# Redesigning a nanobody against a DUF3006 domain-containing protein from Chitinophaga

The target is a DUF3006 domain-containing protein from Chitinophaga, and the binder is a nanobody. Residues are numbered sequentially along each chain, not by an antibody scheme.

Target sequence: MEQFTLDFDLDGKGYIVVVTPQTMPDGTIYNARLEDLDIRFLPAEDGSLLPVSTTGADPRLLNAIATRILERVNAKNRGKDMGSIP

Starting nanobody: QVQLVESGGGLVQAGGSLRLSCAASGFTVSSHSMGWYRQAPGKEREFVAAIKGGTGTTYYADSVKGRFTISRDNAKNTVYLQMNSLKPEDTAVYYCAVIPGLTSGSSNYDPYWGQGTQVTVSS

Predicted complex (target, then binder):
Amino acid sequence: MEQFTLDFDLDGKGYIVVVTPQTMPDGTIYNARLEDLDIRFLPAEDGSLLPVSTTGADPRLLNAIATRILERVNAKNRGKDMGSIP
Amino acid sequence: QVQLVESGGGLVQAGGSLRLSCAASGFTVSSHSMGWYRQAPGKEREFVAAIKGGTGTTYYADSVKGRFTISRDNAKNTVYLQMNSLKPEDTAVYYCAVIPGLTSGSSNYDPYWGQGTQVTVSS
């Protein structure tokens, strides 16, 4: 699966996170890379993502990343395109 | 309306350098996060570098850190990728992109892609 990039702000700080999907027989794992952190997100049966490598990461940052991965994946599955740029 | 035109690709020997340009129209590059991606034959497109809108903070894939530099020229509305110490594994089509911001509630998550420019590094 193709890498994708999340660009967002949290509490006035900007983040660019590179996400590498890893397809497994029982679901897709999402490996998220910040500059100094690697975080794995595992799929749960309820459709949420659970972080596994959380060595000192802010829980709000983990939630922001997980939410945006899911939003990106769900939008891709619906075949949405970028139609315009503000 | 929005247009990204990449240029500067070509054939270069290993160890050489190239500078890619991405001329933008229809929006202001400094107000958006801009990126470079690449796709080698038979592979999926991968992240290379980004420059964050506003602040200009730069980000790089591990495979290019120390060799590639992303920059922008706001007067020319252009983004650059300076590629030094090129290796055969850098051979790919390089794409400029507008990275959509995900500031809460965004429904548009796909980058806007340029047409790409071929970079070929001979060993």
């Amino acid at each position: 699966m193709e890498q994708f990039t999340l660009d967002f702000d949290l509490d006035g700080k900007g983040y660019i996170v590179v996400v590498t999907p890893q397809t497994m027989p029982d679901g897709t794992i999402y490996n998220a890379r910040l500059e100094d952190l690697d975080i794995r997100f595992l799929p749960a049966e309820d459709g949420s993502l659970l972080p596994v490598s959380t060595t000192g990461a802010d829980p709000r940052l983990l939630n922001a990343i997980a939410t945006r991965i899911l939003e990106r994946v769900n939008a891709k599955n619906r075949g949405k395109d970028m139609g315009s740029i503000p | 309306q929005v247009q990204l035109v990449e240029s500067g690709g070509g054939l270069v020997q290993a160890g050489g350098s190239l500078r890619l340009s991405c001329a933008a129209s229809g929006f202001t590059v400094s107000s958006h996060s801009m990126g470079w991606y690449r796709q080698a034959p038979g592979k999926e497109r991968e992240f290379v570098a980004a420059i964050k809108g506003g602040t200009g903070t730069t980000y790089y894939a591990d495979s290019v850190k120390g060799r590639f530099t992303i920059s922008r020229d706001n007067a020319k509305n252009t983004v650059y990728l300076q590629m030094n110490s090129l290796k055969p594994e850098d051979t790919a089509v390089y794409y400029c992109a507008v990275i959509p911001g995900l500031t809460s509630g965004s429904s548009n998550y796909d980058p806007y892609w340029g047409q790409g420019t071929q970079v070929t590094v001979s060993s």

Every structure and every outcome below is computed by a structure prediction model; none has been tested at the bench.

## Ser33Lys and Tyr59Ala

What happens when the starting nanobody takes Ser33Lys in CDR1 and Tyr59Ala in CDR2?

The pair is predicted to be deleterious, so the starting design stays the best design so far. Ser33 hydrogen-bonds to target Asp7, and Tyr59 lies against target Ile16 and Glu35. With both mutations the model no longer places the binder confidently, so the new contacts cannot be read. Losing the large ring of Tyr59 probably removes packing surface, but the two mutations come together and neither can be blamed alone. Lysine's charge could in principle suit Asp7, yet that does not rescue the design.

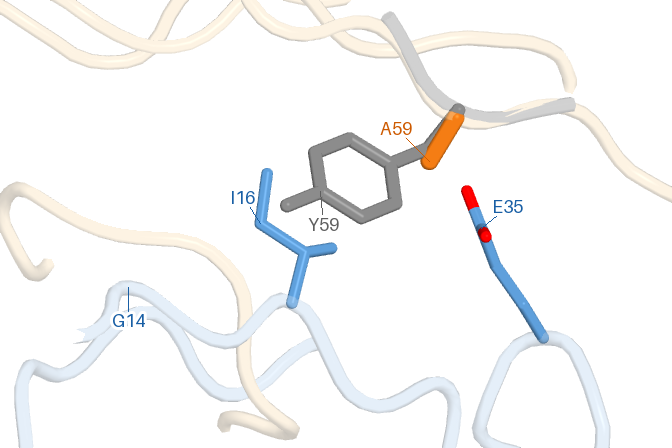
Close-up of Tyr59Ala laid onto the earlier design's pose, with the old side chain gray, the new one orange, and target residues Gly14, Ile16 and Glu35 blue. Here and below, any dashes link polar atoms that lie close in one sampled model; the description keeps to bonds found in a majority of the models.

## Gly101Tyr and Ser107Thr

Two CDR3 positions change next in the starting design: Gly101Tyr and Ser107Thr. Does adding side chain here help?

It is predicted to be strongly beneficial, and this becomes the best design so far. Gly101 has only marginal contact with target Asp7. Tyr101 instead packs across Asp7, Phe8 and Asp9 and hydrogen-bonds to Asp9. A tyrosine plausibly suits this strand because it offers both an aromatic face and a polar hydroxyl. Thr107 does no more than graze target Ala75, so the contacts point to Tyr101, although the mutations are not separated.

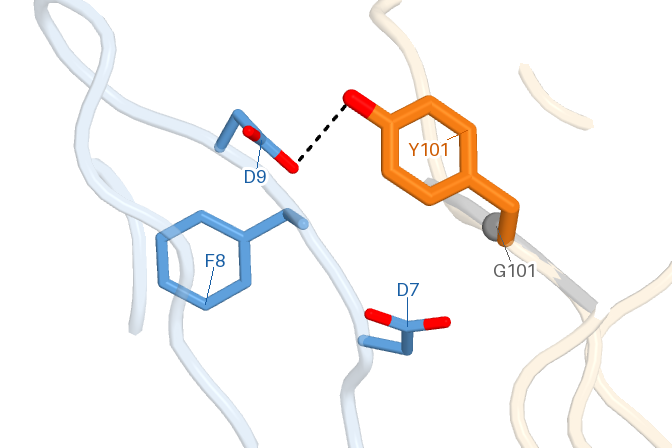
Close-up of Gly101Tyr with target residues Asp7, Phe8 and Asp9.

## Lys52His and Tyr59Phe

In CDR2 of the best design so far, can Lys52 become histidine while Tyr59 becomes phenylalanine?

This design underperforms by a wide margin in silico, and the mutations are not kept. Lys52 forms salt bridges with target Asp7 and Asp9 and packs on Gly14 and Ile16; Tyr59 packs on Ile16. After the change, the binder has no reliable placement to inspect. A likely factor is that histidine is shorter than lysine and usually carries less positive charge, a poor exchange beside two aspartates. Tyr59Phe keeps the ring but loses the hydroxyl, and its share of the harm is unknown.

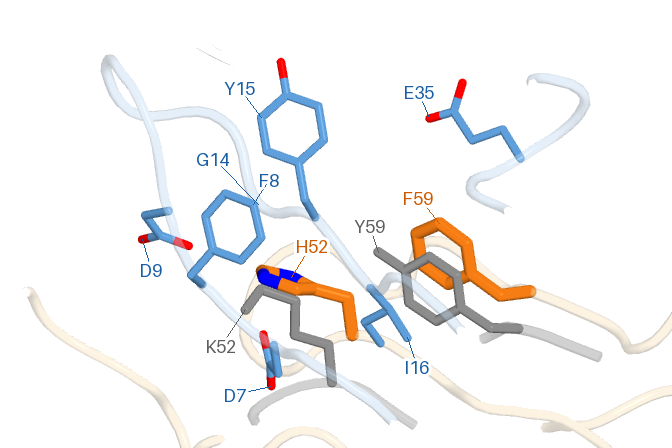
Close-up of Lys52His and Tyr59Phe with target residues Asp7, Phe8, Asp9, Gly14, Tyr15, Ile16 and Glu35.

## Tyr101Trp and Gly105Ala

If an aromatic side chain works at CDR3 position 101, does a larger one work too? This design carries Tyr101Trp along with Gly105Ala.

The combination is predicted to be severely harmful, and the best design so far is unchanged. Tyr101 packs on target Asp7, Phe8 and Asp9 with a hydrogen bond to Asp9, while Gly105 only skims target Glu71. The mutated complex is not predicted confidently, so no replacement contacts can be described. Tryptophan is bulkier and lacks tyrosine's hydroxyl, which may make it a poor substitute; Gly105Ala could also contribute.

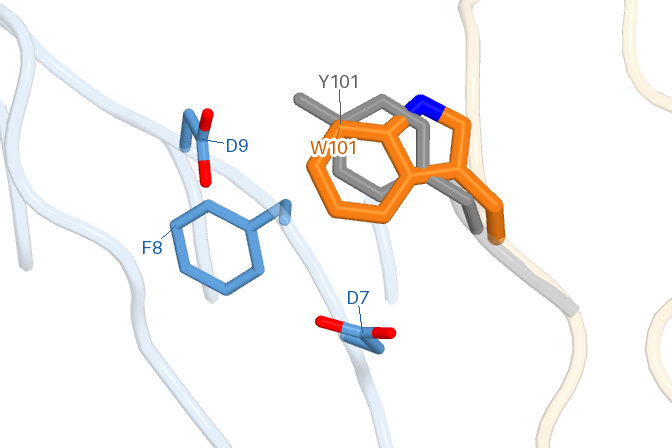
Close-up of Tyr101Trp with target residues Asp7, Phe8 and Asp9.

## Thr103Ser and Asp110Tyr

Would you give up a salt bridge in CDR3? Asp110Tyr does so, accompanied by the small change Thr103Ser.

The model predicts a beneficial result, and both mutations are carried forward. Asp110 pairs with target Arg72 and Lys76, whereas Tyr110 settles on nothing steadily. Tyr109 also loses its hydrogen bond and packing to target Glu71. In return, the binder's Tyr37, Ala97 and Pro100 now pack on target Pro86. The gain may come from this new nonpolar contact with the target's C-terminal tail outweighing the lost charge pair. Ser103, like Thr103, has only slight contact with target Arg68, and the two mutations are not tested apart.

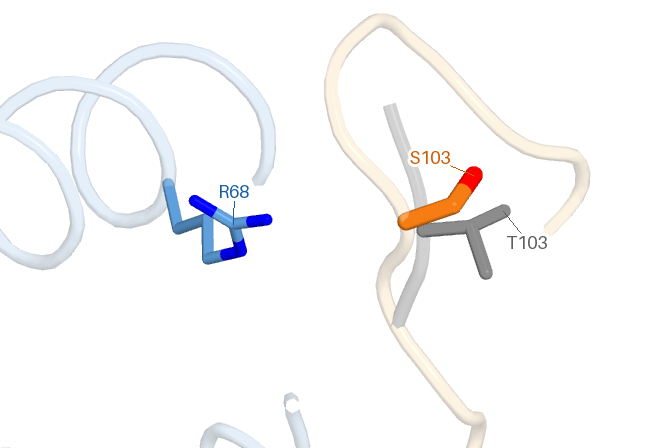
Close-up of Thr103Ser with target residue Arg68.

## Pro111Asp

Pro111, late in CDR3, packs on target Ile85. What does replacing it with a charged aspartate do?

Alone, Pro111Asp is predicted to be helpful, and it joins the best design so far. Asp111 packs on target Met82 instead. Elsewhere, Tyr37, Ala97 and Pro100 release Pro86, while CDR1 picks up the tail: Phe27 and His32 pack on Ile85, and His32 hydrogen-bonds to the backbone of Pro86. Aspartate beside methionine is not an obvious match, so the benefit more likely lies in this rearrangement than in the new side chain's own contact.

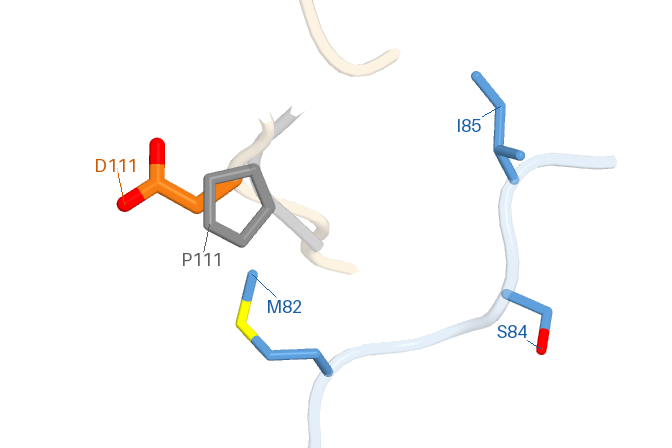
Close-up of Pro111Asp with target residues Met82, Ser84 and Ile85.

## Tyr101Arg and Ser104Ala

Target Asp7 and Asp9 are both acidic. Does an arginine at position 101 serve better than tyrosine, here paired with Ser104Ala?

No: the design is predicted to be deleterious and is set aside. Arg101 does gain salt bridges with Asp7 and Asp9, but it packs only on Asp7, where Tyr101 also covers Phe8 and Asp9. Leu102 loses its packing on target Leu6, and Tyr109 loses Met82, though Val2 gains Ile85. The added charge apparently does not repay the lost aromatic packing. Ala104 touches the target as lightly as Ser104 does, but its effect is not isolated.

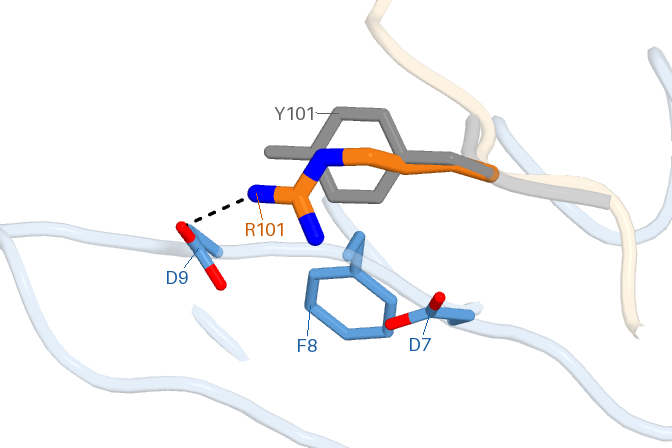
Close-up of Tyr101Arg with target residues Asp7, Phe8 and Asp9.

## Ser104Gly and Ser106Gly

Can removing side chains improve an interface? Here two CDR3 serines, at positions 104 and 106, both become glycine.

The pair outperforms the best design so far in silico and replaces it. Ser104 and Ser106 each have only faint contact with the target, near Arg68 and Glu71 respectively. As glycines, both make backbone hydrogen bonds to Glu71. Ser103 gains a backbone hydrogen bond to Arg68, and Leu102 packs on Glu71. Glycine's small size and flexibility may let the loop settle closer to this helix, though which glycine matters more is not resolved.

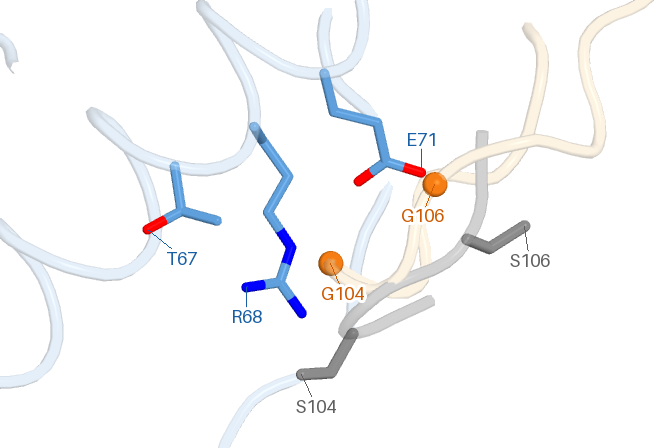
Close-up of Ser104Gly and Ser106Gly with target residues Thr67, Arg68 and Glu71.

## Thr107Arg

Thr107 has no steady contact with the target. Does a long, charged arginine find one?

Thr107Arg is predicted to be neutral, so Thr107 stays. Arg107 only brushes against target Arg78. Two positive side chains offer each other no attraction, which may be why the extra reach brings no gain.

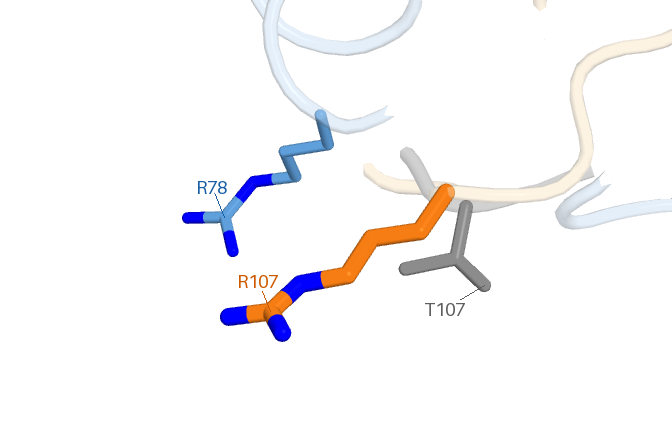
Close-up of Thr107Arg with target residue Arg78.

## Tyr101Asn and Asp111Phe

What if position 101 stays polar but loses its ring, while position 111 gains one? The mutations are Tyr101Asn and Asp111Phe.

This design is predicted to be far worse than the best design so far, which remains in place. Tyr101 packs on target Asp7, Phe8 and Asp9 and hydrogen-bonds to both the side chain and the backbone of Asp9; Asp111 has no steady contact at this stage. The model offers no trustworthy pose for the double mutant. Asparagine can hydrogen-bond but is too small to replace an aromatic ring, a plausible cause of the loss. Asp111Phe may add to it.

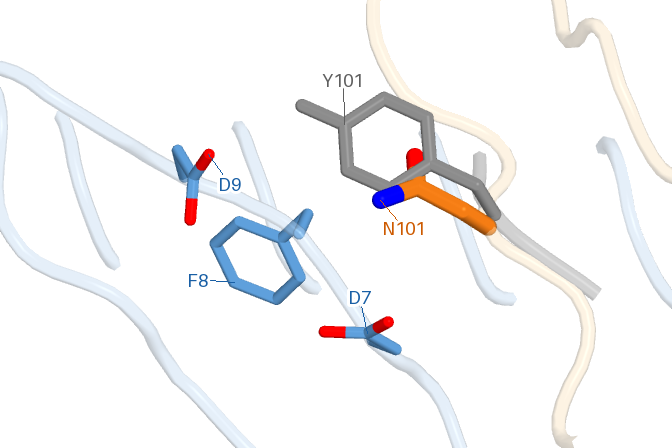
Close-up of Tyr101Asn with target residues Asp7, Phe8 and Asp9.

## Pro100Leu and Tyr110Phe

How much do two modest-looking CDR3 changes, Pro100Leu and Tyr110Phe, matter?

Together they are predicted to be very harmful, and neither is kept. Pro100 sits at the edge of contact with target Asp7, while Tyr110 now packs on Ile85 and Pro86. The changed complex is too uncertain to read. Leucine lacks proline's rigidity, so the loop's shape may suffer, but the known contacts do not explain so large a drop or divide it between the mutations.

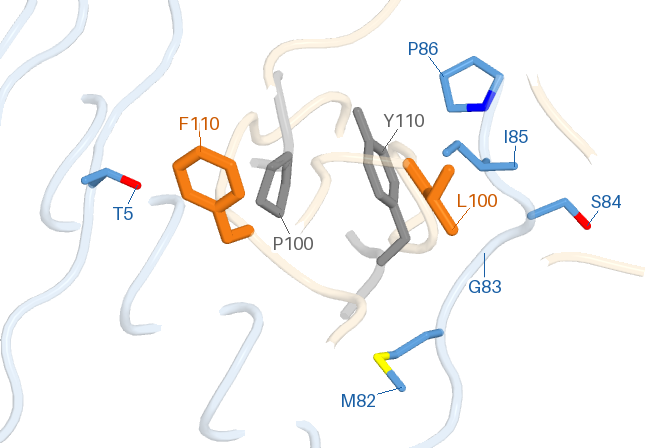
Close-up of Tyr110Phe and Pro100Leu laid onto the earlier design's pose, with target residues Thr5, Met82, Gly83, Ser84, Ile85 and Pro86.

## Lys52Gln

Lys52 in CDR2 is tested by itself this time. Is a polar but uncharged glutamine enough?

It is not: Lys52Gln is predicted to be deleterious, and lysine is retained. Gln52 still packs on target Gly14 but loses Ile16 and both salt bridges, to Asp7 and Asp9. Tyr112 gains a hydrogen bond to the backbone of target Gly83, without restoring the balance. The simplest inference is that the positive charge matters beside these two aspartates.

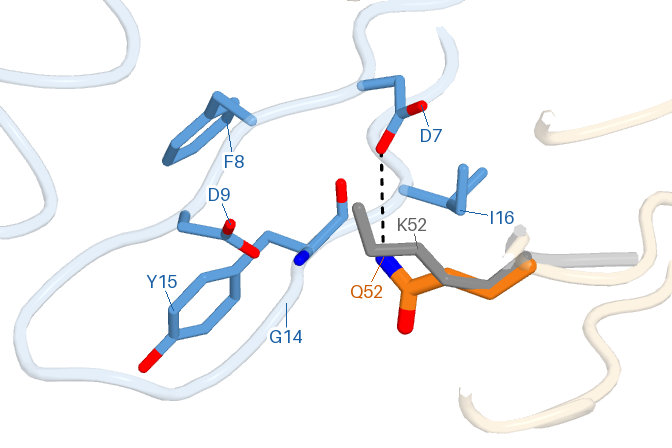
Close-up of Lys52Gln with target residues Asp7, Phe8, Asp9, Gly14, Tyr15 and Ile16.

## Asn108Tyr

Does another tyrosine in CDR3, Asn108Tyr, strengthen the hold on the target's tail?

The mutation is predicted to be harmless but no improvement, so Asn108 remains. Asn108 only lightly meets target Ser84 and Pro86, and Tyr108 finds no lasting partner. Neighboring Tyr109 loses its backbone-to-backbone hydrogen bond with Gly83. An aromatic ring probably needs a surface to rest on, and none is evident here.

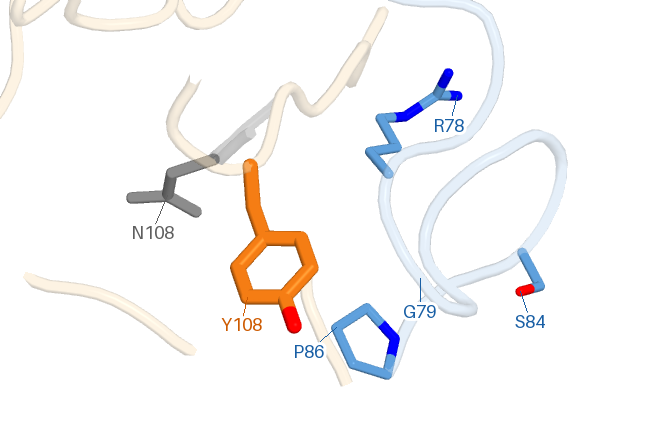
Close-up of Asn108Tyr with target residues Arg78, Gly79, Ser84 and Pro86.

## Ile99Val and Gly105Ser

Two conservative CDR3 mutations come next, Ile99Val and Gly105Ser. Do they register at all?

Their combined effect is predicted to be neutral, and the best design so far does not change. Val99 packs on target Thr5 just as Ile99 does, and Ser105 stays as marginal to Glu71 as Gly105. Similar size and nonpolar character plausibly make valine an adequate stand-in.

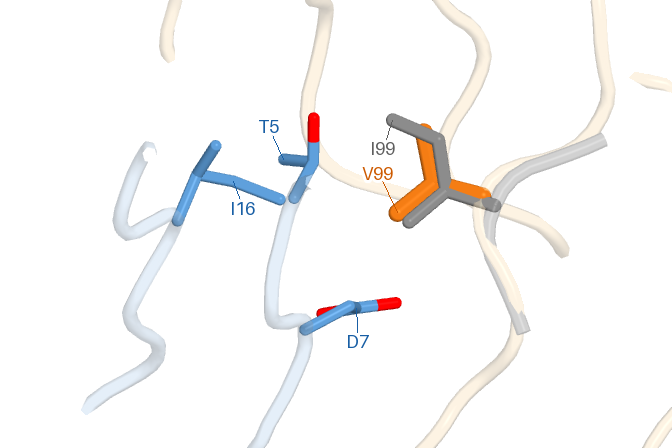
Close-up of Ile99Val with target residues Thr5, Asp7 and Ile16.

## His32Ile

In CDR1, His32 packs on target Ile85 and hydrogen-bonds to the backbone of Pro86. Can a purely nonpolar isoleucine take its place?

His32Ile performs about equally well in silico, so His32 is kept. Ile32 gives up the hydrogen bond but packs on both Ile85 and Pro86. Asn108 gains a hydrogen bond to the backbone of Ser84, and Tyr112 packs on Met82. Extra nonpolar contact may offset the lost polar one.

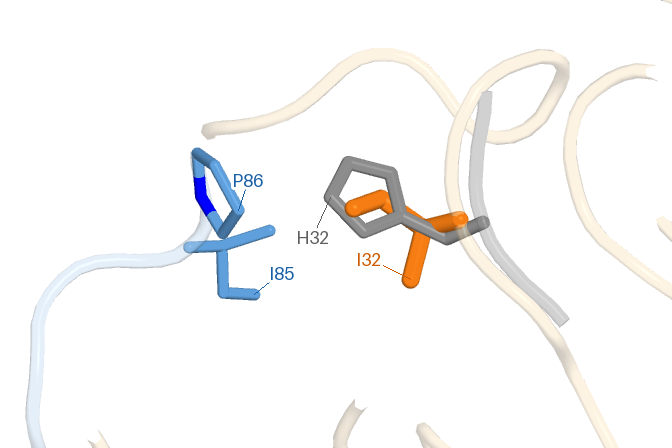
Close-up of His32Ile with target residues Ile85 and Pro86.

## Tyr109Thr and Asp111Ser

Finally, can smaller polar residues serve at two CDR3 positions, through Tyr109Thr and Asp111Ser?

The pair is predicted to be harmful and is not adopted. Tyr109 packs on target Arg72 and Ala75 and shares a backbone-to-backbone hydrogen bond with Gly83; Thr109 keeps only weak contacts around Glu71, Ala75 and Lys80. Ser111 adds faint contacts near Met82, and Tyr110 packs on Met82, but His32 loses its hydrogen bond to Pro86. Threonine is probably too small to cover what tyrosine covers, though Asp111Ser may share the blame.

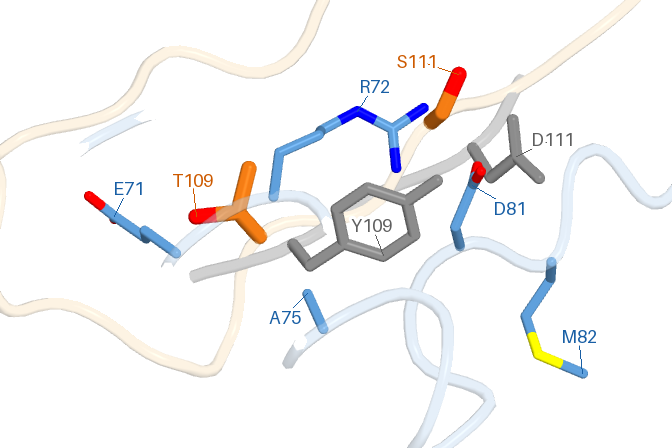
Close-up of Tyr109Thr and Asp111Ser with target residues Glu71, Arg72, Ala75, Asp81 and Met82.

## The final design

The overall best is the design reached with Ser104Gly and Ser106Gly. It also carries Gly101Tyr, Ser107Thr, Thr103Ser, Asp110Tyr and Pro111Asp, and is predicted to be far better than the starting nanobody.

Final nanobody: QVQLVESGGGLVQAGGSLRLSCAASGFTVSSHSMGWYRQAPGKEREFVAAIKGGTGTTYYADSVKGRFTISRDNAKNTVYLQMNSLKPEDTAVYYCAVIPYLSGGGTNYYDYWGQGTQVTVSS

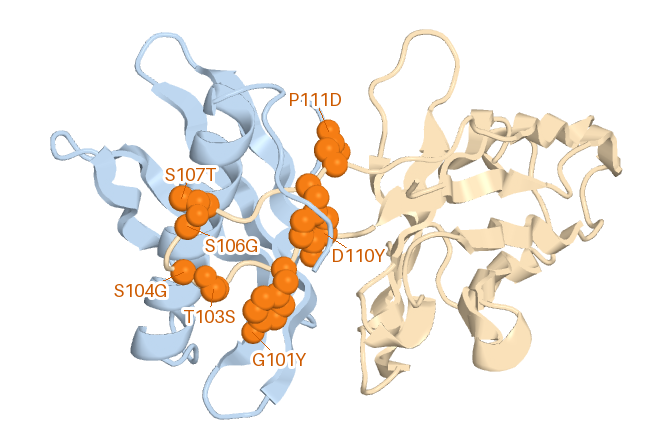
The whole final complex, with the target pale blue, the binder pale orange, and the side chains that differ from the start shown as orange spheres.

## What this target wants from a binder

The predictions favor a binder that meets the acidic strand around target Asp7 and Asp9 with a positive charge and an aromatic ring. Position 52 supplies the charge: glutamine alone is worse, and histidine fails in company with Tyr59Phe. Position 101 favors tyrosine, which combines ring and hydroxyl. Tryptophan, arginine and asparagine all do worse there, though each was tried alongside another mutation. Nearby, Ser33 and Tyr59 are best left alone, with the same caution about paired changes.

Against the helix containing Arg68, Glu71, Arg72 and Ala75, the predictions favor a close-fitting loop. Small residues at 103, 104 and 106 accompany backbone hydrogen bonds to Arg68 and Glu71, while a broad tyrosine at 109 packs on Arg72 and Ala75. Position 107 tolerates arginine without benefit.

The C-terminal tail, especially Ile85 and Pro86, calls for nonpolar or aromatic contact. Tyr110 provides some, and position 32 accepts histidine or isoleucine. Aspartate at 111 is favored over proline, although its own contacts do not show why. Keeping Pro100 and Tyr110 together is the safer choice.

What to avoid is trading Lys52 for an uncharged residue, shrinking the aromatic side chains that already pack on the target, or assuming that added bulk or charge must help. Framework contacts such as Arg45 with target Glu2 and Asp62 with target Arg33 persist in the final model, but no mutation tests them, so their importance remains open.